# Redesigning a minibinder against a GIY-YIG domain-containing protein

The target is a GIY-YIG domain-containing protein from Eubacteriales.

Target sequence: MKSPQGFILYRIWYGNCLAYLGRTKQPLQARLRGHMFAKPMHRAIDIHNVTKIEYTEFQSEADMNLYEIYFINLWKPPLNVDDKAKDELSIVLSDCEWKEFVPKNWEEWKNTIDKDNKGVAIWHKLRNEKAVAKGMIE

Starting binder sequence: MSTAEKFEKIMSSEEAREVLAEVVIAVFKKDGISLSLAGARIMVDNIYNGLKPKADDPETKEFVDFMDEFAKLKGLNVLN

Predicted complex (target, then binder):
């Protein structure tokens, strides 16, 4: 399948959890590769948890940016750290058509990326900052 | 119990996993990263999957001891 490009929003599913909403003006294949091959500590998305990737296209950057903020606040995906308000949307925007995308070489990416790297890196961070964690929990 | 048995017992406890999620939130907040509880739970799953193949390693014993300490701070006695 040819990689979508243009003004794109994409959403990444962990089973039934809509885990992440992103935007890109780059080819979607390239953007997703960037996510999956990021350094473990900076990697928001774990490829081994991904069950489905979908995208939608917009005719303008303004529309893409508007819908990005809208969907982040509509779904409040757990892996998005920015642009989430604590209250609820008061408006309803028109629906989007979401299409499935399977990256080229997806199985090769999963085989190359070590499942253990992110989890071990997170544990090492917690171990190294135990005193901070203890102070904040007590 | 062996280290591997303790590890699995801790990570099968919903209460212990929630304690770990709170620790994750606190540590990342120091770095300016605000995690939702759902996001922290995903990171707890990452830790489980990362340490499971190493369940008998000294590193995992450190994790077990870490979790035992933090669970007790929260009034849990998971390894009894």

Every structure and effect described here came from comparing computer predictions, not from measurement.

## Trial 1: E15K

The binder's E15, in helix 2, had no lasting contact with the target. With E15K introduced, predicted affinity held steady. Lysine found no partner either, which probably explains why reversing the charge mattered little. The starting sequence remained the working design.

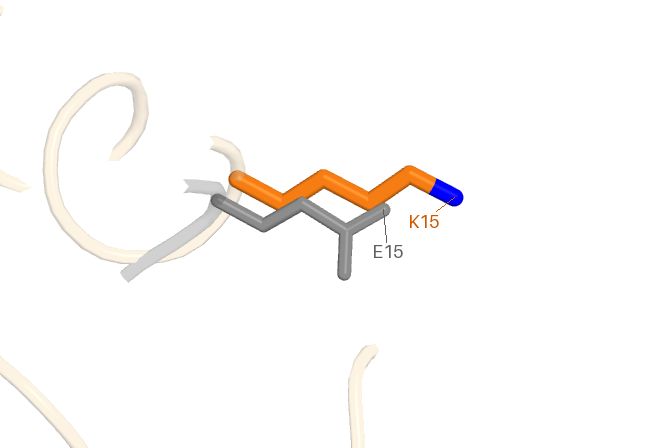
E15K, with the old side chain gray and the new one orange; target residues, blue in other close-ups, are too distant to appear. Each close-up shows one of several predicted models, with close polar atoms joined by dashes; the text goes by what most predictions agree on, which may be fewer bonds.

## Trial 2: K29Y + N46E

The binder's K29, in helix 2, grazed target M136, while N46, in helix 3, lay against target K118. Given K29Y + N46E, the model expected improved binding, and both changes entered the working design.

Y29 made no consistent contact. E46 kept the packing and added a salt bridge to target K118, despite the nearby negative charge of target D46. That bridge is a plausible source of the gain, though neither change was tried alone.

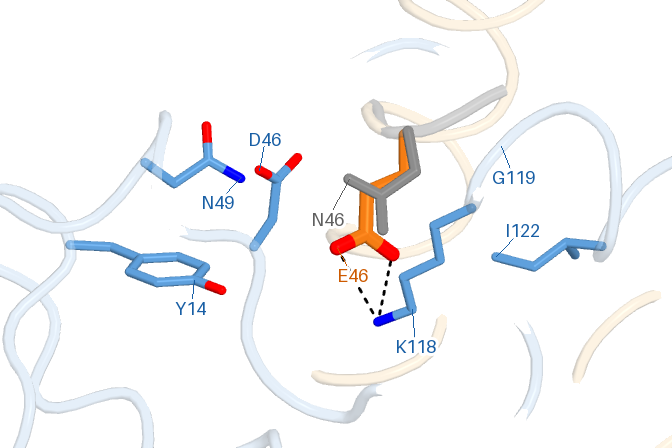
N46E among target residues including D46, N49 and K118.

## Trial 3: L20M + E22F

In the binder's helix 2, L20 and E22 only brushed target L126 and I137, respectively. L20M + E22F was predicted to reduce affinity and was dropped. Both new side chains made the same faint contacts, so the interface offers no clear explanation.

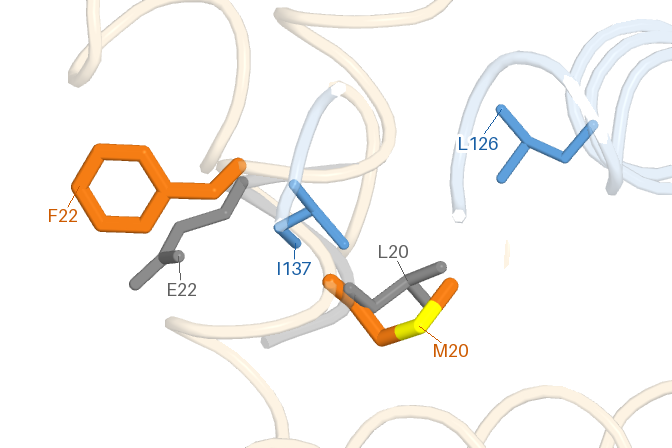
L20M + E22F near target L126 and I137.

## Trial 4: A26F

The small A26 in the binder's helix 2 rested on target M136. Following A26F, the target was expected to be bound about as well as by the working design, which stayed unchanged.

The ring reached target V132, G135 and M136. Meanwhile, binder V23 lost target I137, and binder L73 shifted from target K134 to I137. The added bulk may have traded one set of contacts for another.

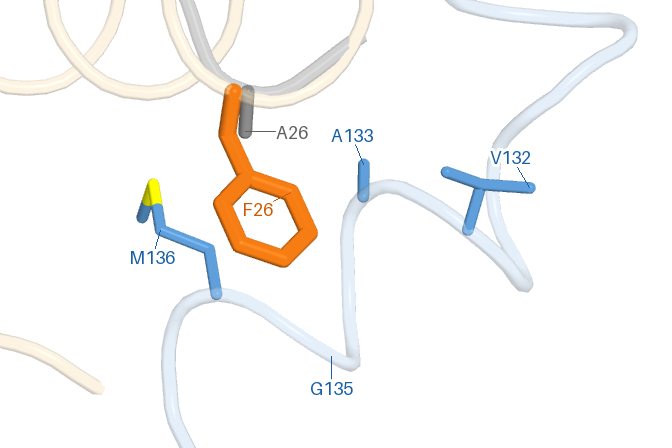
A26F beside target V132, G135 and M136.

## Trial 5: A38G + E59D + F63L

The binder's A38, in helix 3, skimmed target P78. In helix 4, E59 and F63 lay against target W123, and E59 also hydrogen-bonded to target H124. The A38G + E59D + F63L variant was predicted to bind worse and was set aside.

G38 stayed marginal, L63 still met target W123, and D59 formed hydrogen bonds to target W123 and H124 and a salt bridge to R127. These extra polar contacts may have been outweighed by the loss of an aromatic ring, or by glycine and aspartate being poor helix formers.

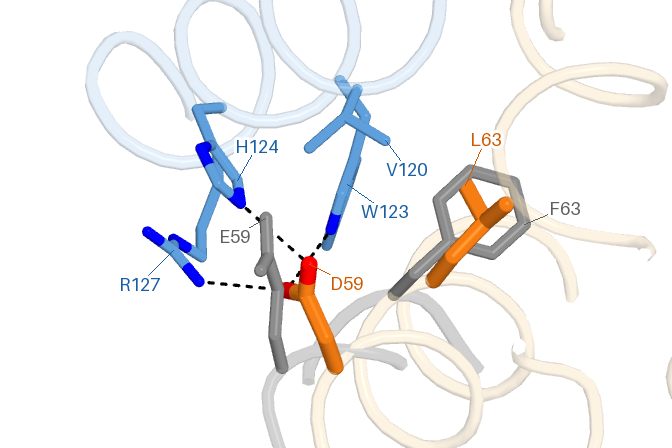
E59D + F63L with target W123, H124 and R127.

## Trial 6: E46F + F66Y + F70V

Binder E46 paired with target K118. In helix 4, F66 covered target W123, L126 and K130, while F70 covered target K130, A133, K134 and I137. With E46F + F66Y + F70V introduced, computed affinity fell sharply, and none was kept.

F46 packed against target L79, K118 and I122 but could form no salt bridge. Y66 missed target L126, and V70 made only glancing contacts. Losing the charge pair may have been costly, but the three effects cannot be separated here.

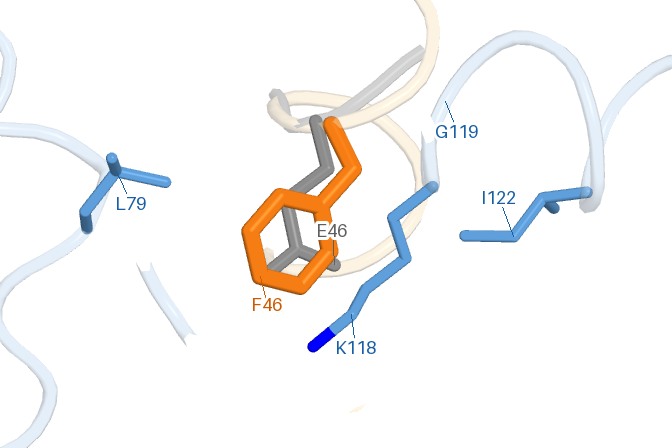
E46F near target L79, K118 and I122, with the old binder laid onto the new pose.

## Trial 7: E22I + L35M + F66L

Binder E22 and the loop residue L35 lightly touched target I137 and V81, respectively, while F66 sat on target W123, L126 and K130. Given E22I + L35M + F66L, the model expected greatly diminished binding, so the working design stood.

I22 had no regular partner, M35 remained peripheral, and L66 fell short of target L126. Binder E69 and F70 also lost their hold on target K130. Position 66 may need a broad aromatic ring to seat helix 4, although the other changes could share the blame.

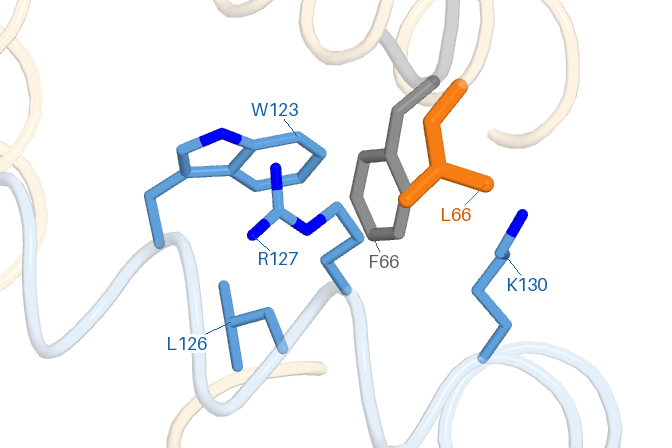
F66L facing target W123, L126, R127 and K130.

## Trial 8: M43I + F70V

The binder's M43, in helix 3, contacted target I122, and F70 spanned target K130, A133, K134 and I137. M43I + F70V was modelled as roughly affinity-neutral and was not adopted.

I43 retained target I122, whereas V70 just grazed target K134 and I137. Nearby packing shifted, with binder F28 reaching target I122 and binder F66 exchanging target L126 for A133. These adjustments may have compensated for the smaller hydrophobic side chain at 70.

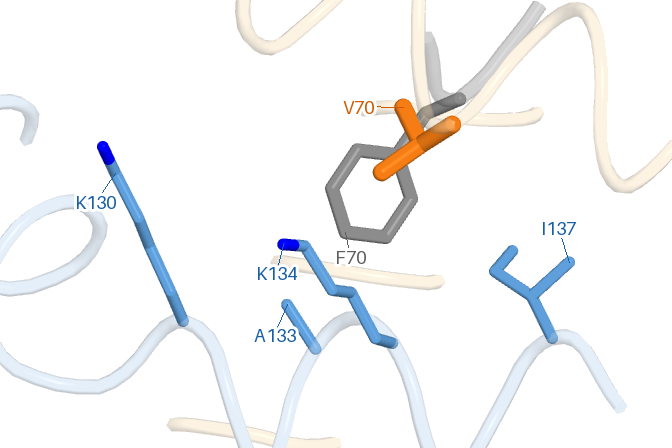
F70V opposite target K130, A133, K134 and I137.

## Trial 9: E46V + E69Y

Both binder glutamates formed salt bridges: E46 with target K118, and E69, in helix 4, with target K130 and K134. Following E46V + E69Y, the target was predicted to be bound less well than by the working design, which was retained.

V46 lay against target K118 and I122. Y69 lay along target K130 and K134, hydrogen-bonding to the latter. Neutral contacts seem to have been a poor substitute for charge pairing on this lysine-rich surface.

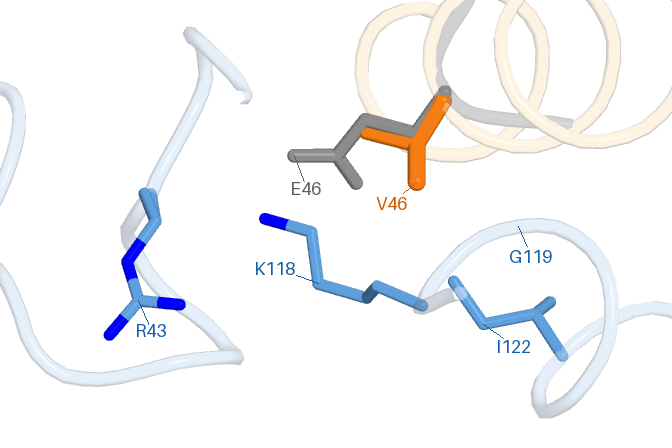
E46V near target K118 and I122, with the old binder laid onto the new pose.

## Trial 10: E46M + E59K + F63L

Binder E46 bridged to target K118, E59 engaged target W123 and H124, and F63 leaned on that same tryptophan. The E46M + E59K + F63L variant was predicted to bind far worse and was discarded.

The model could not place it reliably, leaving its contacts unknown. Removing two acids and adding a lysine plausibly made the binder a poorer match for the target's positive side chains.

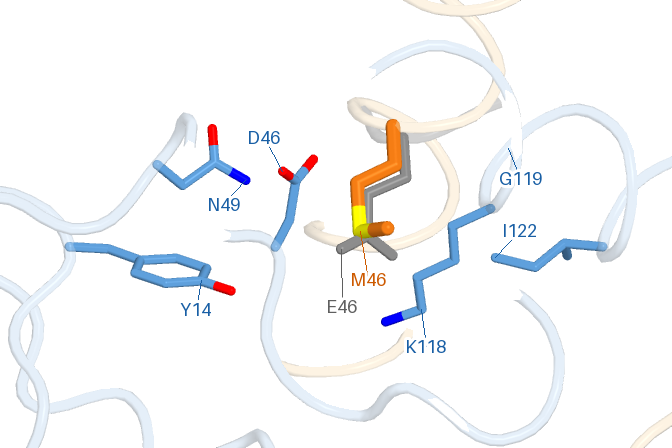
E46M near target D46, N49 and K118, with the variant laid onto the earlier design's pose.

## Trial 11: S34N + F66Y + E69D

The binder's loop residue S34 had no stable partner. F66 rested on target W123, L126 and K130, and E69 paired with target K130 and K134. With S34N + F66Y + E69D introduced, predicted affinity rose, and all three joined the working design.

Y66 kept the ring's contacts, added target R127 and hydrogen-bonded to the backbone of target L126. D69 bridged only to target K130, and N34 brushed target V81. Tyrosine's hydroxyl may have helped, but it formed no such bond in trial 6, so any benefit probably depends on the surrounding residues.

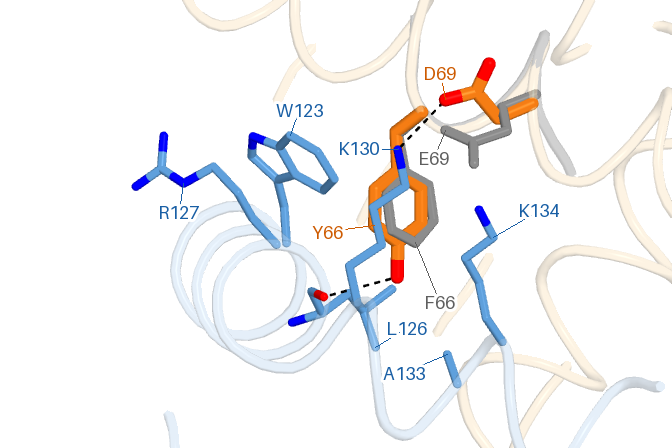
F66Y + E69D with target residues including L126, R127 and K130.

## Trial 12: F70D

Binder F70 still lay across target K130, A133, K134 and I137. Given F70D, the model expected much weaker binding, and phenylalanine stayed.

D70 held no contact despite the nearby lysines, and binder V23 lost target L126 and I137. Since valine was tolerated alongside M43I, this patch probably needs a nonpolar side chain more than it needs a ring. Burying aspartate would mean stripping water from a charge.

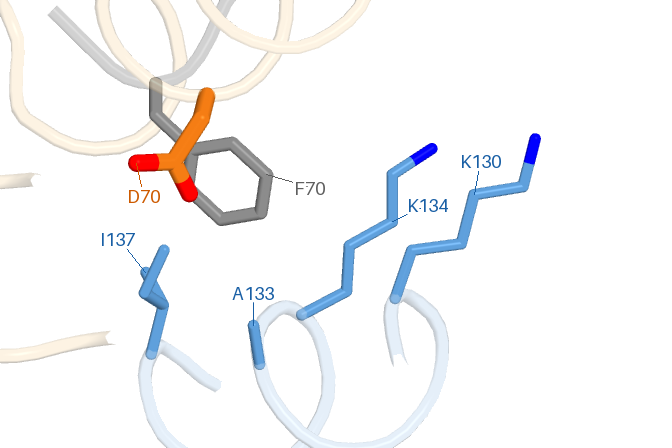
F70D beside target K130, A133, K134 and I137.

## Trial 13: V23W + V27F + K54L

In the binder's helix 2, V23 met target L126 and I137, and V27 nestled among target K125, L126, E129 and A133. The loop residue K54 skimmed target V120. V23W + V27F + K54L was computed to be strongly affinity-reducing and was rejected.

No dependable bound arrangement emerged. Large rings may simply not fit where the two valines sat close against the target helix.

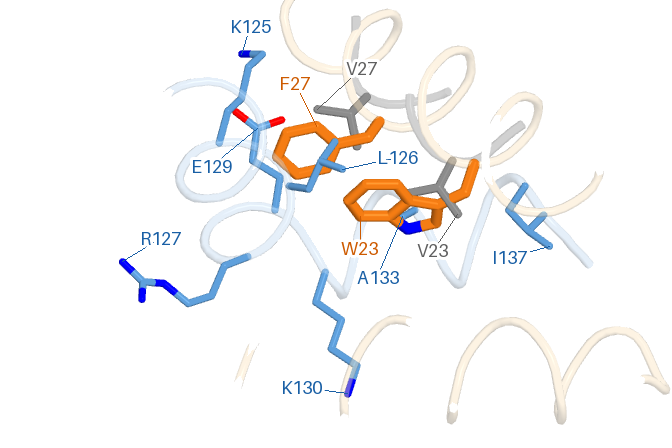
V23W + V27F near target L126, A133 and I137, with the variant laid onto the earlier design's pose.

## Trial 14: E22Y + I47N

Binder E22 by now rested against target I137, while I47, in helix 3, contacted target I122. Following E22Y + I47N, the target was expected to be bound far more weakly, and the working design was kept.

The complex was too uncertain to read contacts from. Polar asparagine may have disrupted the hydrophobic pairing of the isoleucines, though a cost from Y22 cannot be excluded.

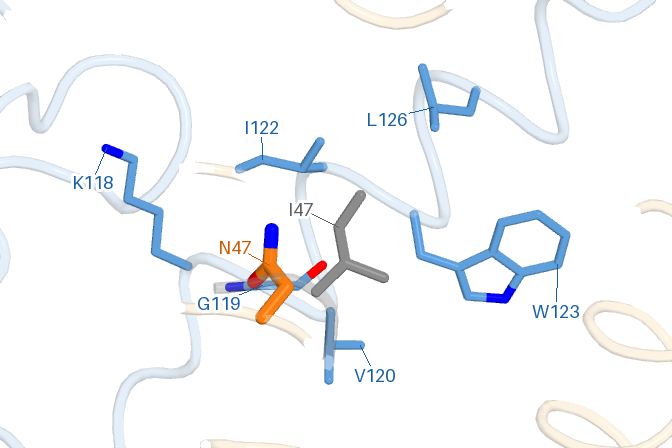
I47N near target I122, W123 and L126, with the variant laid onto the earlier design's pose.

## Trial 15: E46F + Y66F

Binder E46 held its salt bridge to target K118, and Y66 its hydrogen bond to the backbone of target L126. The E46F + Y66F variant was predicted to bind much worse and was not carried forward.

F46 touched target Y14, D46, K118 and I122, while F66 kept target W123, L126 and K130 but lost R127. Both polar links were gone, and the new packing apparently could not replace them.

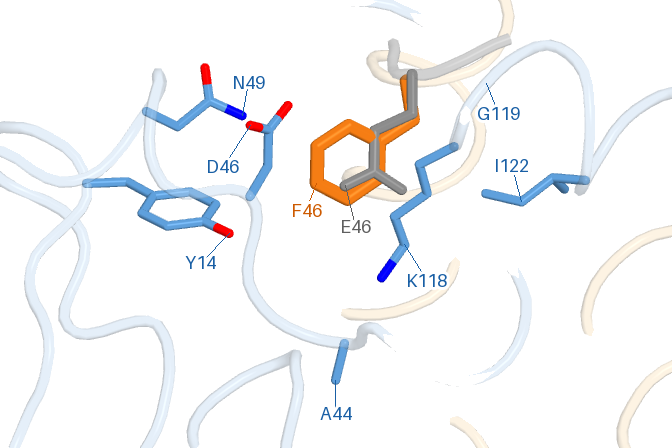
E46F among target Y14, D46, K118 and I122.

## Trial 16: D31W

The binder's D31, in helix 2, formed a salt bridge with target K125 while sitting near the like charge of target E129. With D31W introduced, modelled affinity fell, so aspartate remained.

Tryptophan lay against target M41 and K125, and binder K30 gained a bridge to target E129. The original charge pair was probably worth more than these replacements.

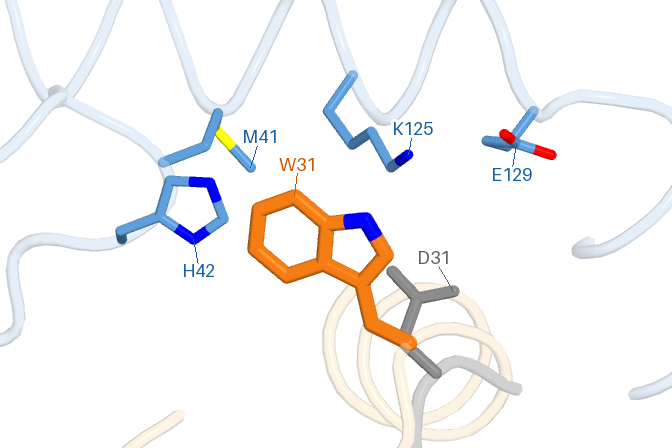
D31W with target M41, K125 and E129.

## Trial 17: M43F

Binder M43 packed against target I122. Given M43F, the model expected stronger binding, and the change entered the working design.

F43 reached both K118 and I122 on the target, and binder E46 gained a hydrogen bond to target N49. The rigid ring likely filled this space more fully than methionine or the isoleucine of trial 8.

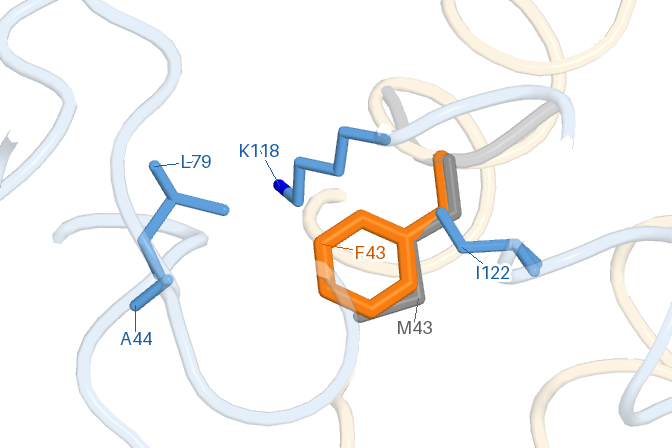
M43F beside target A44, L79, K118 and I122.

## Trial 18: N34F

The binder's loop residue N34 made only light contact with target V81. N34F was predicted to be affinity-reducing and was left out. F34 found no lasting partner, so the contacts explain little, though an exposed hydrophobic ring may suit this loop poorly.

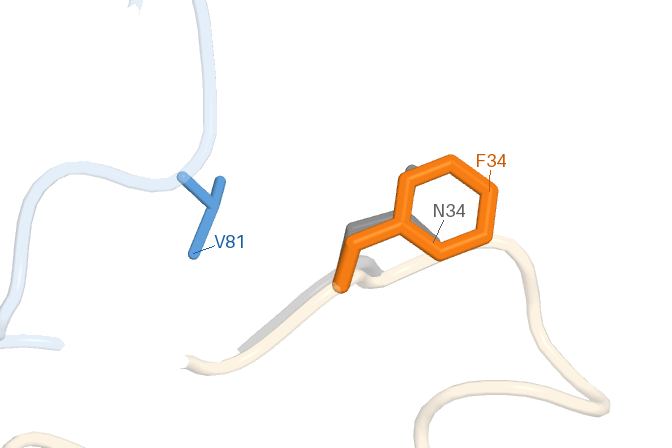
N34F near target V81.

## What this target wants from a binder

The best design came from trial 17. It carried K29Y + S34N + M43F + N46E + F66Y + E69D and was predicted to bind far better than the starting binder.

Final binder sequence: MSTAEKFEKIMSSEEAREVLAEVVIAVFYKDGINLSLAGARIFVDEIYNGLKPKADDPETKEFVDYMDDFAKLKGLNVLN

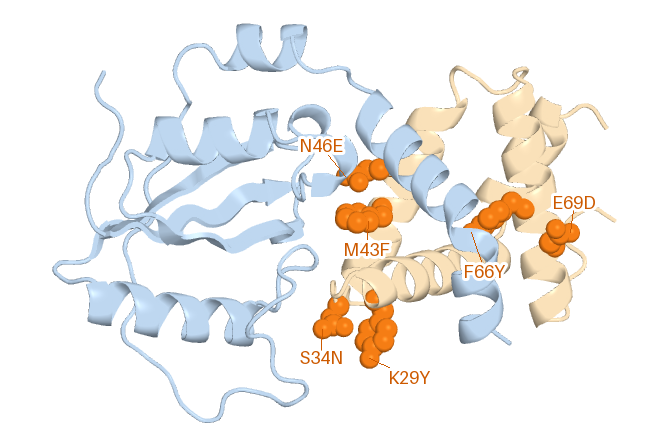
The final complex, with the target pale blue, the binder pale orange and side chains that differ from the start as orange spheres.

The predictions favor a hydrophobic face laid along the target's helical stretch from K118 to I137. On the binder, that means compact valines at 23 and 27, phenylalanine at 43 and isoleucine at 47 against target I122, aromatic rings at 63 and 66 against target W123, and a nonpolar residue at 70. Tyrosine suits position 66 when it can hydrogen-bond to the target backbone. Of the retained changes, only M43F was tested alone.

Around that face, the predictions favor acids at binder positions 31, 46 and 69, paired with target K125, K118 and K130, respectively. They disfavor trading those salt bridges for hydrophobic contact, or placing aspartate at 70 or phenylalanine at 34. Less directly, the combined changes argue against bulky rings at 23 and 27, a polar residue at 47, lysine at 59, and leucine at 63 or 66.